Student: The target is the bacterial [ribosomal protein bS18]-alanine N-acetyltransferase.

Target sequence: MNIRASEETDLARILQIENSVFQNSAWTRAMISDELTLNVDRKTWVIDSNKELVGYCMLRYGPNEVHLVNMAVDPSLQKMGIGKKLLIHFLDNIPKYSSAYLEVKRGNFPAIKLYLNAGFKDISIREGYYPDGEDAIVMCLNK

Starting minibinder: SDKEAYRRQVRRMRRVARESPGYSAAVERYLDAMEAAAGLPPSEIARRHAASIKRLREAGVDEAMLSYLAKKEPWLLRYLGGSDWLLL

A model of the two together, with the target as the first chain:
Amino acid sequence: MNIRASEETDLARILQIENSVFQNSAWTRAMISDELTLNVDRKTWVIDSNKELVGYCMLRYGPNEVHLVNMAVDPSLQKMGIGKKLLIHFLDNIPKYSSAYLEVKRGNFPAIKLYLNAGFKDISIREGYYPDGEDAIVMCLNK
Amino acid sequence: SDKEAYRRQVRRMRRVARESPGYSAAVERYLDAMEAAAGLPPSEIARRHAASIKRLREAGVDEAMLSYLAKKEPWLLRYLGGSDWLLL
Repeated sequence: MNIRASEETDLARILQIENSVFQNSAWTRAMISDELTLNVDRKTWVIDSNKELVGYCMLRYGPNEVHLVNMAVDPSLQKMGIGKKLLIHFLDNIPKYSSAYLEVKRGNFPAIKLYLNAGFKDISIREGYYPDGEDAIVMCLNK
Repeated sequence: SDKEAYRRQVRRMRRVARESPGYSAAVERYLDAMEAAAGLPPSEIARRHAASIKRLREAGVDEAMLSYLAKKEPWLLRYLGGSDWLLL
């Protein structure tokens, strides 16, 4: 498997995965396209398996902070540690003394376990954050 | 200025939202309120955003739109130069 910076030509495949994973909450073509635009305040890492894009993570940068704003893995491949590989890669590629932040559904125990094992800690709860009214856990990792 | 950077980001969000299914007058009003908040303390902007997102959800605004707007709040607070955005 190979991790690389996203390219604008990845849009169609990213949308396919986005729709499969998030369904009604999936970001639109315009939202994803904007996130893939080259800019110093954002980065998208993608992972290829057998020359096919199978996962991505989308990041936004602040002065000493990075936010994981979107992340997905092809549903057919989620048991292969792809999410962990992407997570380790982005944490290895943020500046020293930076803080990483994310939001995760309170009931998404597999994702919460993944983030805890990577060194994230729960820091707050955002009530009713998700469209279905489910709470988000805000997690932080300090490098 | 930080105020100009914030407004520029809100305008970019508005362009993306207008190009997306589920755009509505309610979303337009939300973005107008966020743009008008330029210059307020970050904690006040965060509080207004949370209240506005809850109102949009209760009004039945599209789930993709809600997800997008909600996830951009921490990023918007960055453009105001405040350190309080971590207290979301």

All structures and binding effects here are computed predictions, not measurements.

How does predicted affinity change on mutating the binder's leucine 66 to isoleucine, tryptophan 75 to glutamine and arginine 78 to isoleucine?

Tutor: Predicted affinity falls. Originally, Leu66 rests against the target's Pro131, Trp75 against its Asp41 and Arg60, and Arg78 against its Gly62. The mutant cannot be placed reliably, so lost packing is only a possible cause. The starting design stays.

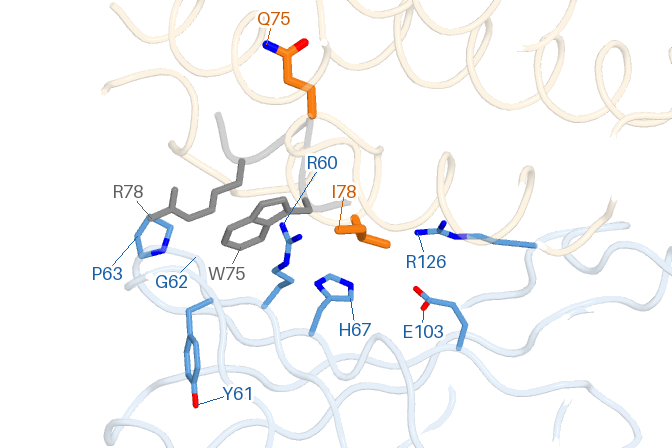
Arginine 78 to isoleucine and tryptophan 75 to glutamine, overlaid on the earlier pose near target Arg60 and Gly62, with old side chains gray, new ones orange and target residues blue. These views use one predicted model apiece and draw its polar contacts as dashes; the text counts only contacts that most of the models share.

Student: How do tyrosine 68 to glutamate and proline 74 to serine compare with the best design so far?

Tutor: Binding is predicted to be greatly impaired. Tyr68 lies against the target's Trp27 and Met31, while Pro74 only grazes the target. The new arrangement is uncertain, but a charge probably suits that hydrophobic patch poorly.

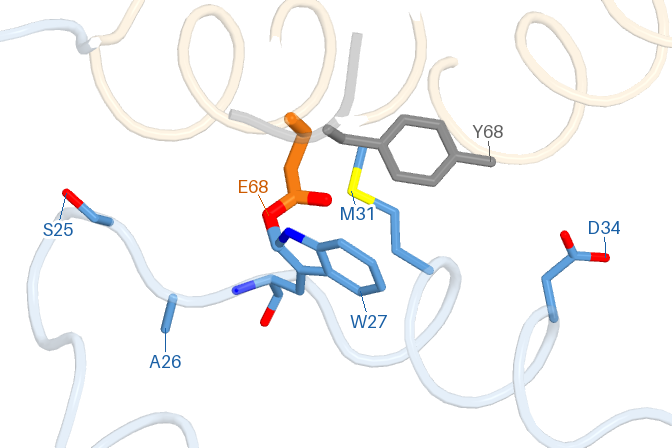
Tyrosine 68 to glutamate, beside target Trp27 and Met31.

Student: What is expected from glutamate 63 to proline and lysine 71 to phenylalanine?

Tutor: Binding is expected to be about unchanged. Pro63 keeps the target's Asn24 but loses its Ser25 and Pro131. Position 71 trades the target's Trp27 for its Tyr129 and Tyr130, so aromatic packing may offset the losses. Neither mutation is kept.

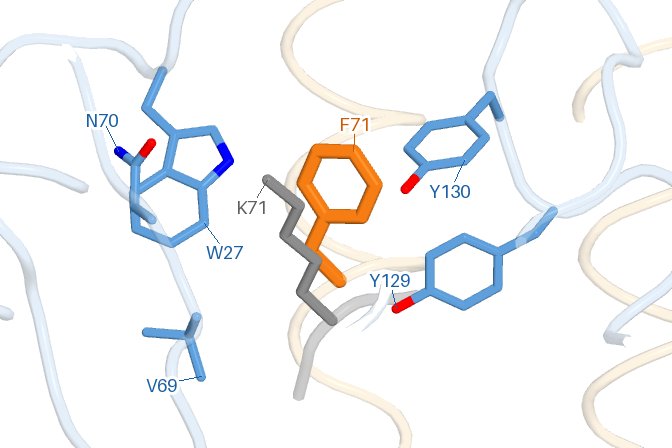
Lysine 71 to phenylalanine, among target Trp27, Tyr129 and Tyr130.

Student: What happens to predicted affinity with glutamate 63 to leucine and tyrosine 68 to leucine?

Tutor: It falls sharply, and no dependable complex emerges. Since position 63 has already tolerated proline, I suspect Tyr68. Leucine is hydrophobic too, but may not replace a flat ring against the target's Trp27 and Met31.

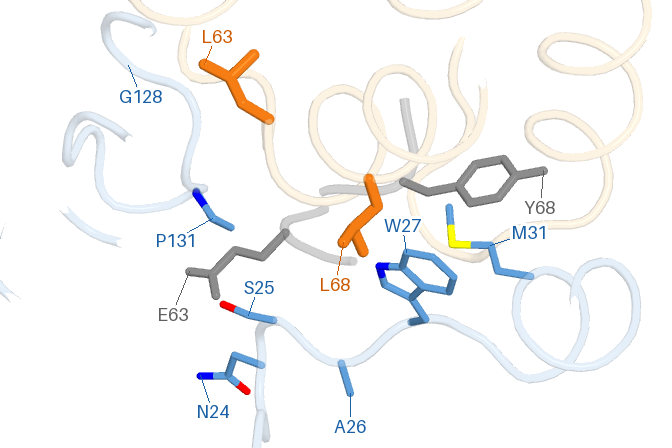
Tyrosine 68 to leucine and glutamate 63 to leucine, near target Asn24, Trp27 and Met31.

Student: How do glutamine 9 to tryptophan, arginine 12 to glutamate and valine 16 to isoleucine compare with the best design so far?

Tutor: Predicted binding is comparable, and they are not kept. Ile16 covers the target's Ala30, Met31 and Asp34 just as valine does, while Trp9 finds no lasting partner. Glu12 loses the salt bridge to target Asp34, suggesting that this pairing is dispensable here.

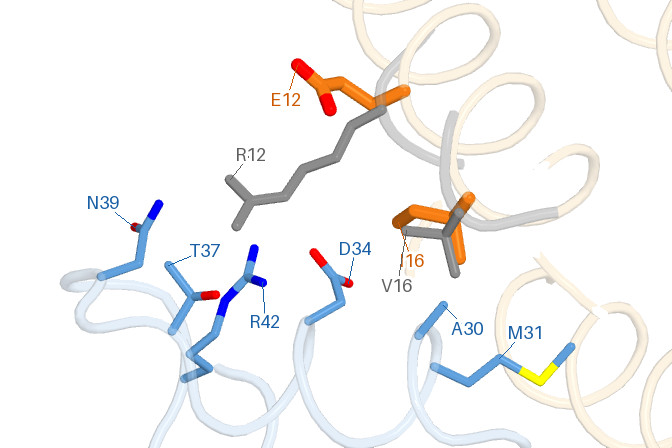
Valine 16 to isoleucine and arginine 12 to glutamate, by target Ala30, Met31 and Asp34.

Student: What should I expect from serine 67 to glutamate and arginine 78 to leucine?

Tutor: Greatly diminished binding is predicted. Ser67 normally hydrogen-bonds to the target's Trp27, and Arg78 meets its Gly62. The mutant's placement is unresolved, but a longer, charged side chain may fit badly in serine's space.

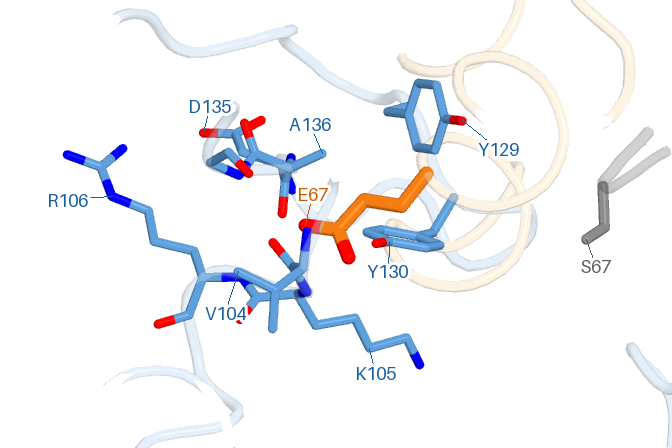
Serine 67 to glutamate, overlaid on the earlier pose near target Tyr129, Tyr130 and Asp135.

Student: How does predicted affinity respond to aspartate 62 to serine, tryptophan 75 to phenylalanine and tyrosine 79 to phenylalanine?

Tutor: It holds steady. Phe75 loses the target's Asp41 but still lies against its Arg60, so a smaller ring seems sufficient. Binder positions 62 and 79 make little contact before or after. The starting design stays.

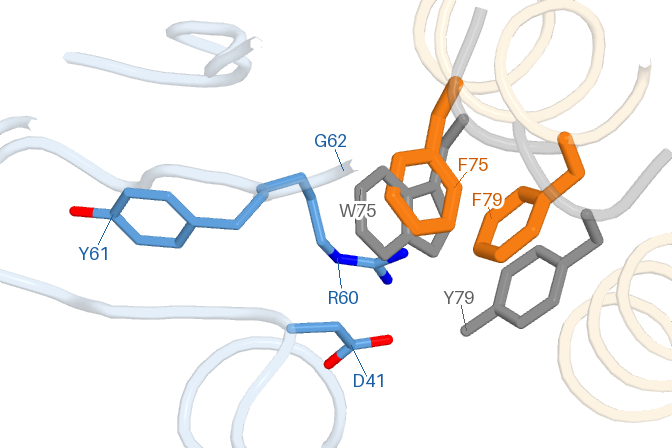
Tryptophan 75 to phenylalanine and tyrosine 79 to phenylalanine, near target Asp41 and Arg60.

Student: Against the best design so far, how do glutamine 9 to tryptophan, serine 20 to leucine and tyrosine 68 to tryptophan fare?

Tutor: Modelled binding is severely impaired, with no trustworthy pose. Leucine cannot reproduce Ser20's side-chain hydrogen bonding near target Thr28, and tryptophan may be too bulky for Tyr68's place. Either could explain the loss.

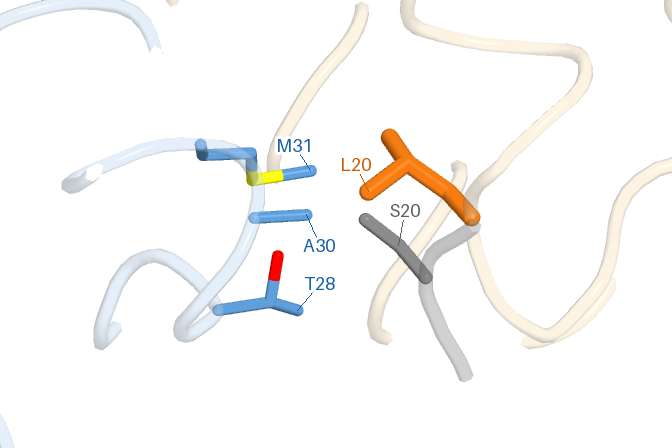
Serine 20 to leucine, near target Thr28, Ala30 and Met31.

Student: What is the expected outcome of arginine 12 to isoleucine, serine 67 to alanine and tyrosine 68 to valine?

Tutor: Much weaker predicted binding. The mutant removes the charge that pairs with the target's Asp34, the hydroxyl beside its Trp27 and the ring covering its Trp27 and Met31. Its geometry is uncertain, and these losses cannot be separated.

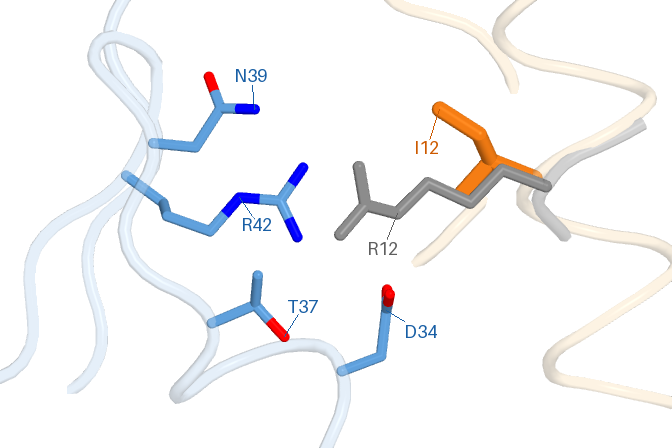
Arginine 12 to isoleucine, overlaid on the earlier pose near target Asp34 and Arg42.

Student: How does predicted affinity change with serine 20 to aspartate, leucine 66 to lysine and arginine 78 to lysine?

Tutor: It falls, despite new contacts. Lys66 hydrogen-bonds to the backbone of target Pro131, and Lys78 forms a salt bridge with target Glu65. Asp20 touches the target's Met31 but loses the hydrogen bond to its Thr28. That loss may matter, though the contacts do not clearly explain the result.

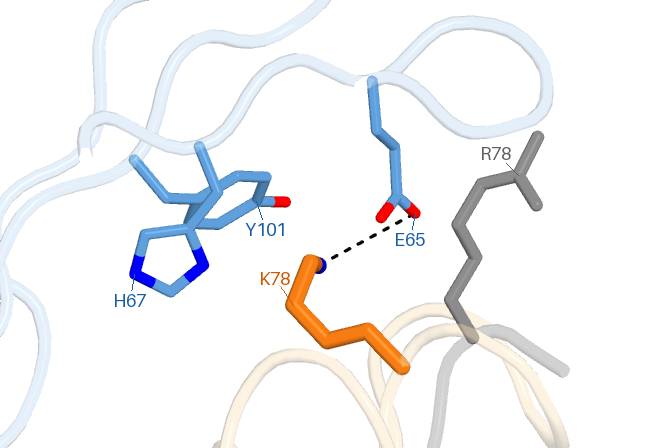
Arginine 78 to lysine, with the old binder overlaid on the new pose, near target Glu65 and Tyr101.

Student: How do glutamate 63 to arginine and leucine 88 to isoleucine compare with the best design so far?

Tutor: Expected binding is comparable, so neither is kept. Arg63 retains the target's Asn24 and Pro131 and exchanges its Ser25 for Asp132, while binder position 88 remains peripheral. The charge at 63 apparently matters little.

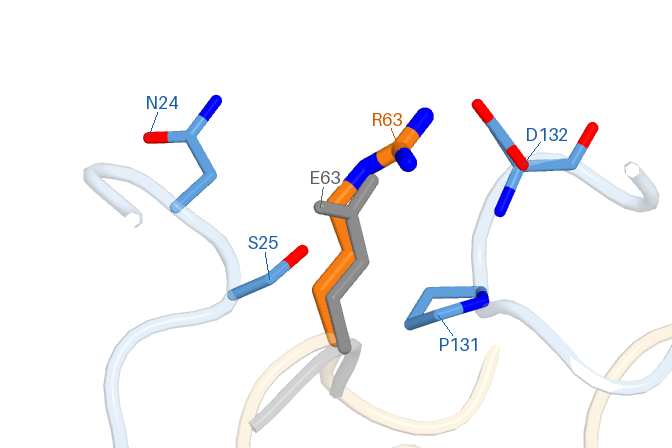
Glutamate 63 to arginine, near target Asn24, Pro131 and Asp132.

Student: What is expected from tyrosine 68 to valine, tryptophan 75 to serine and tryptophan 85 to phenylalanine?

Tutor: Greatly diminished predicted binding, without a reliable structure. Trp85 only brushes target His67, so the likelier cause is removing the rings at 68 and 75, which cover the target's Trp27 and Arg60 respectively.

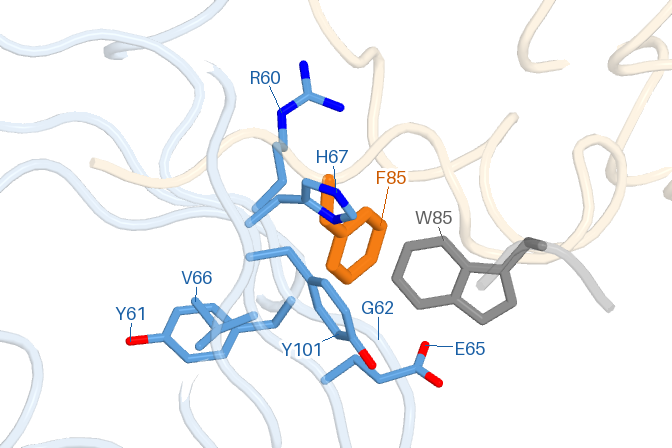
Tryptophan 85 to phenylalanine, overlaid on the earlier pose near target His67 and Tyr101.

Student: What happens to predicted affinity with arginine 15 to tyrosine, alanine 64 to serine and arginine 78 to valine?

Tutor: It rises, making this the best design so far, and all three carry forward. Ala64 has a backbone hydrogen bond to the target's Asn24, whereas Ser64 bonds to the backbone of both Asn24 and Ala26. A small hydroxyl plausibly suits that loop. Val78 keeps the target's Gly62 and adds its Glu65, and binder Lys71 gains a salt bridge with target Glu103. Position 15 has no stable contact either way. No mutation can be credited alone.

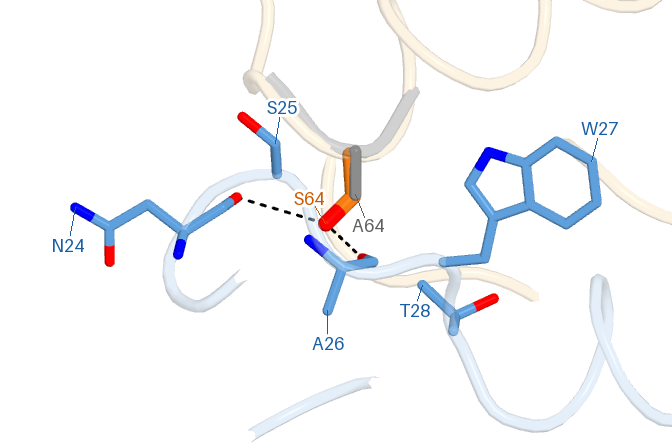
Alanine 64 to serine, beside target Asn24, Ser25 and Ala26.

Student: Relative to that design, how do arginine 12 to phenylalanine and lysine 71 to tyrosine fare?

Tutor: Binding is predicted to be heavily impaired, and the pose is unclear. Neutral rings cannot keep the salt bridges to the target's Asp34 and Glu103. An earlier mutant tolerates phenylalanine at 71, so the lysine may matter more now that it pairs with Glu103.

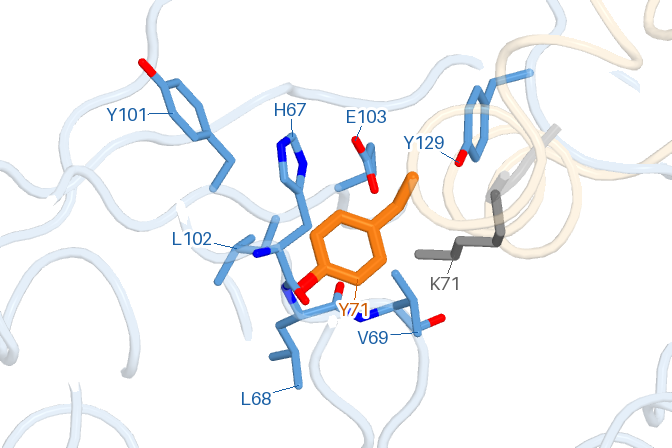
Lysine 71 to tyrosine, overlaid on the earlier pose near target Val69, Glu103 and Tyr129.

Student: What is the expected outcome of tryptophan 75 to phenylalanine and valine 78 to serine?

Tutor: Improved binding is predicted, and both carry forward. Phe75 gives up the target's Asp41, keeps its Arg60 and Tyr61, and gains its Gly62 and His67. Ser78 only skims the target's Gly62 and Glu65, where valine packs. Phe75 also appears in an earlier mutant that brings no gain, so its surroundings may matter: perhaps a smaller neighbour lets the ring settle against these strands.

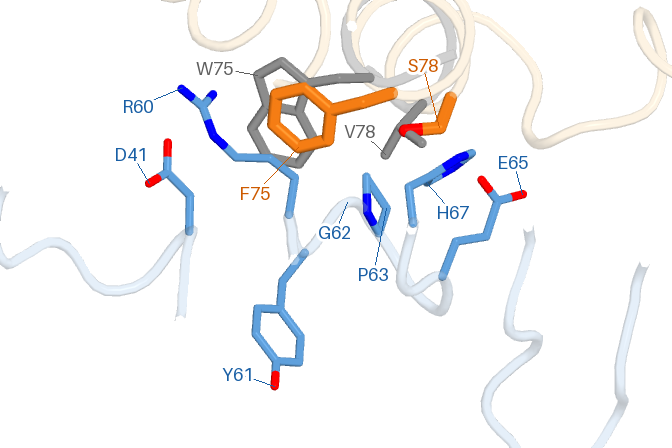
Tryptophan 75 to phenylalanine and valine 78 to serine, near target Arg60, Tyr61, Gly62 and His67.

Student: How does predicted affinity respond to serine 67 to tryptophan and tyrosine 79 to aspartate?

Tutor: It falls steeply, leaving no convincing pose. Tryptophan may crowd the spot where Ser67 bonds to target Trp27, and aspartate removes the ring that now rests on target Pro63.

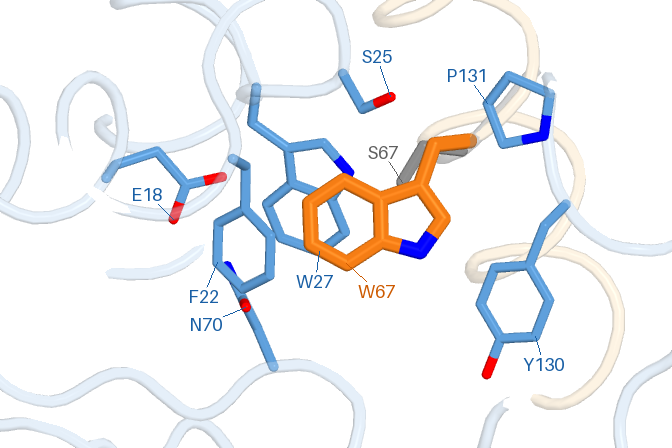
Serine 67 to tryptophan, near target Ser25, Trp27 and Tyr130.

Student: How do glutamate 63 to leucine, methionine 65 to leucine and alanine 70 to aspartate compare with the best design so far?

Tutor: Expected binding is greatly impaired. Beforehand, Glu63 hydrogen-bonds to the target's Ser25, Met65 touches its Met31 and Ala70 sits against its Tyr129. Pressing a charge against that ring could be costly, but the mutant's contacts are too uncertain to tell.

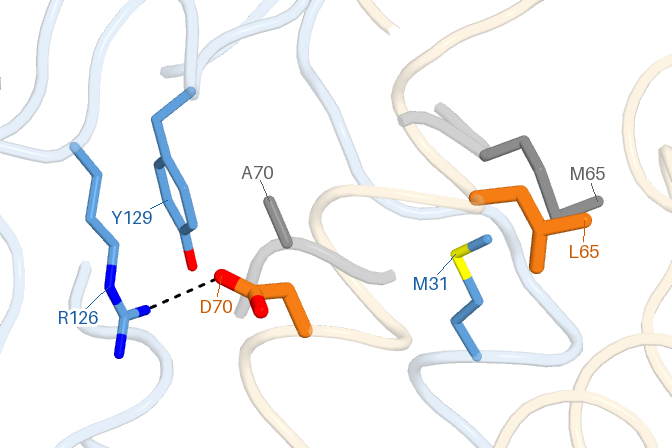
Alanine 70 to aspartate and methionine 65 to leucine, near target Met31 and Tyr129.

Student: What is expected from arginine 57 to valine, serine 67 to phenylalanine and alanine 70 to glutamine?

Tutor: Diminished predicted binding. Val57 keeps target Pro131 but loses the hydrogen bond to the backbone of target Gly128. Phe67 lies against the target's Trp27 and Tyr130 without serine's hydrogen bond, while Gln70 bonds to its Tyr129 backbone and also reaches Tyr130. The added packing apparently fails to repay the lost bonds.

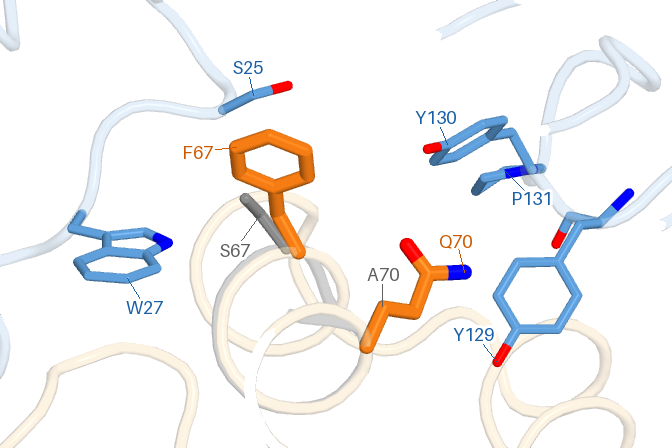
Alanine 70 to glutamine and serine 67 to phenylalanine, near target Trp27, Tyr129 and Tyr130.

Student: Which design is best overall?

Tutor: The one carrying arginine 15 to tyrosine, alanine 64 to serine, tryptophan 75 to phenylalanine and arginine 78 to serine. Its predicted binding is far better than the starting design's, and its interface is modelled with confidence.

Final sequence: SDKEAYRRQVRRMRYVARESPGYSAAVERYLDAMEAAAGLPPSEIARRHAASIKRLREAGVDESMLSYLAKKEPFLLSYLGGSDWLLL

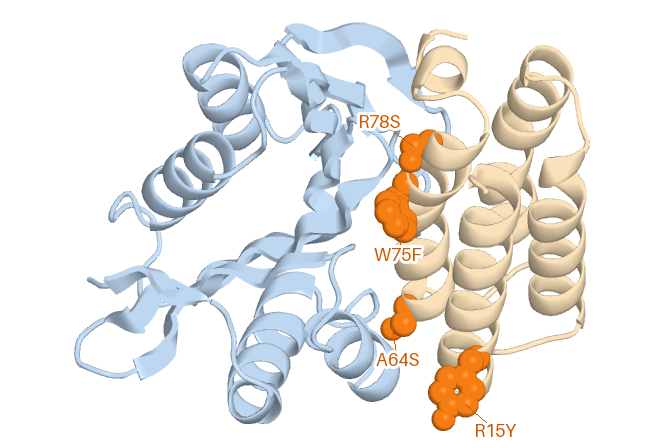
The whole final complex, with the target pale blue, the binder pale orange and side chains that differ from the start as orange spheres.

Student: What does this target want from a binder?

Tutor: The predictions favor an interface centred on the binder's fourth helix. Tyr68 and Met65 cover the hydrophobic patch formed by the target's Trp27 and Met31, while small serines at 64 and 67 hydrogen-bond to its loop from Asn24 to Trp27. Ala70 fits against target Tyr129, and Phe75 lies over the target's Arg60 to Gly62 and His67, with a small neighbour at 78. Lys71, Lys72 and Glu73 pair with the target's Glu103, Glu35 and Arg126 respectively, although no mutant tests the latter two pairs.

Beyond that helix, the favored design has hydrophobic Val16 against the target's Met31, with Ser20 and Arg57 hydrogen-bonding to its Thr28 and Gly128. Binder position 63 seems more forgiving.

The predictions argue against replacing Tyr68 or Ser67, putting a charge at 70, removing the ring at 75 or giving up Lys71's salt bridge. Each warning is an inference from mutations made in combination, and the support is strongest for keeping tyrosine at 68 and serine at 67.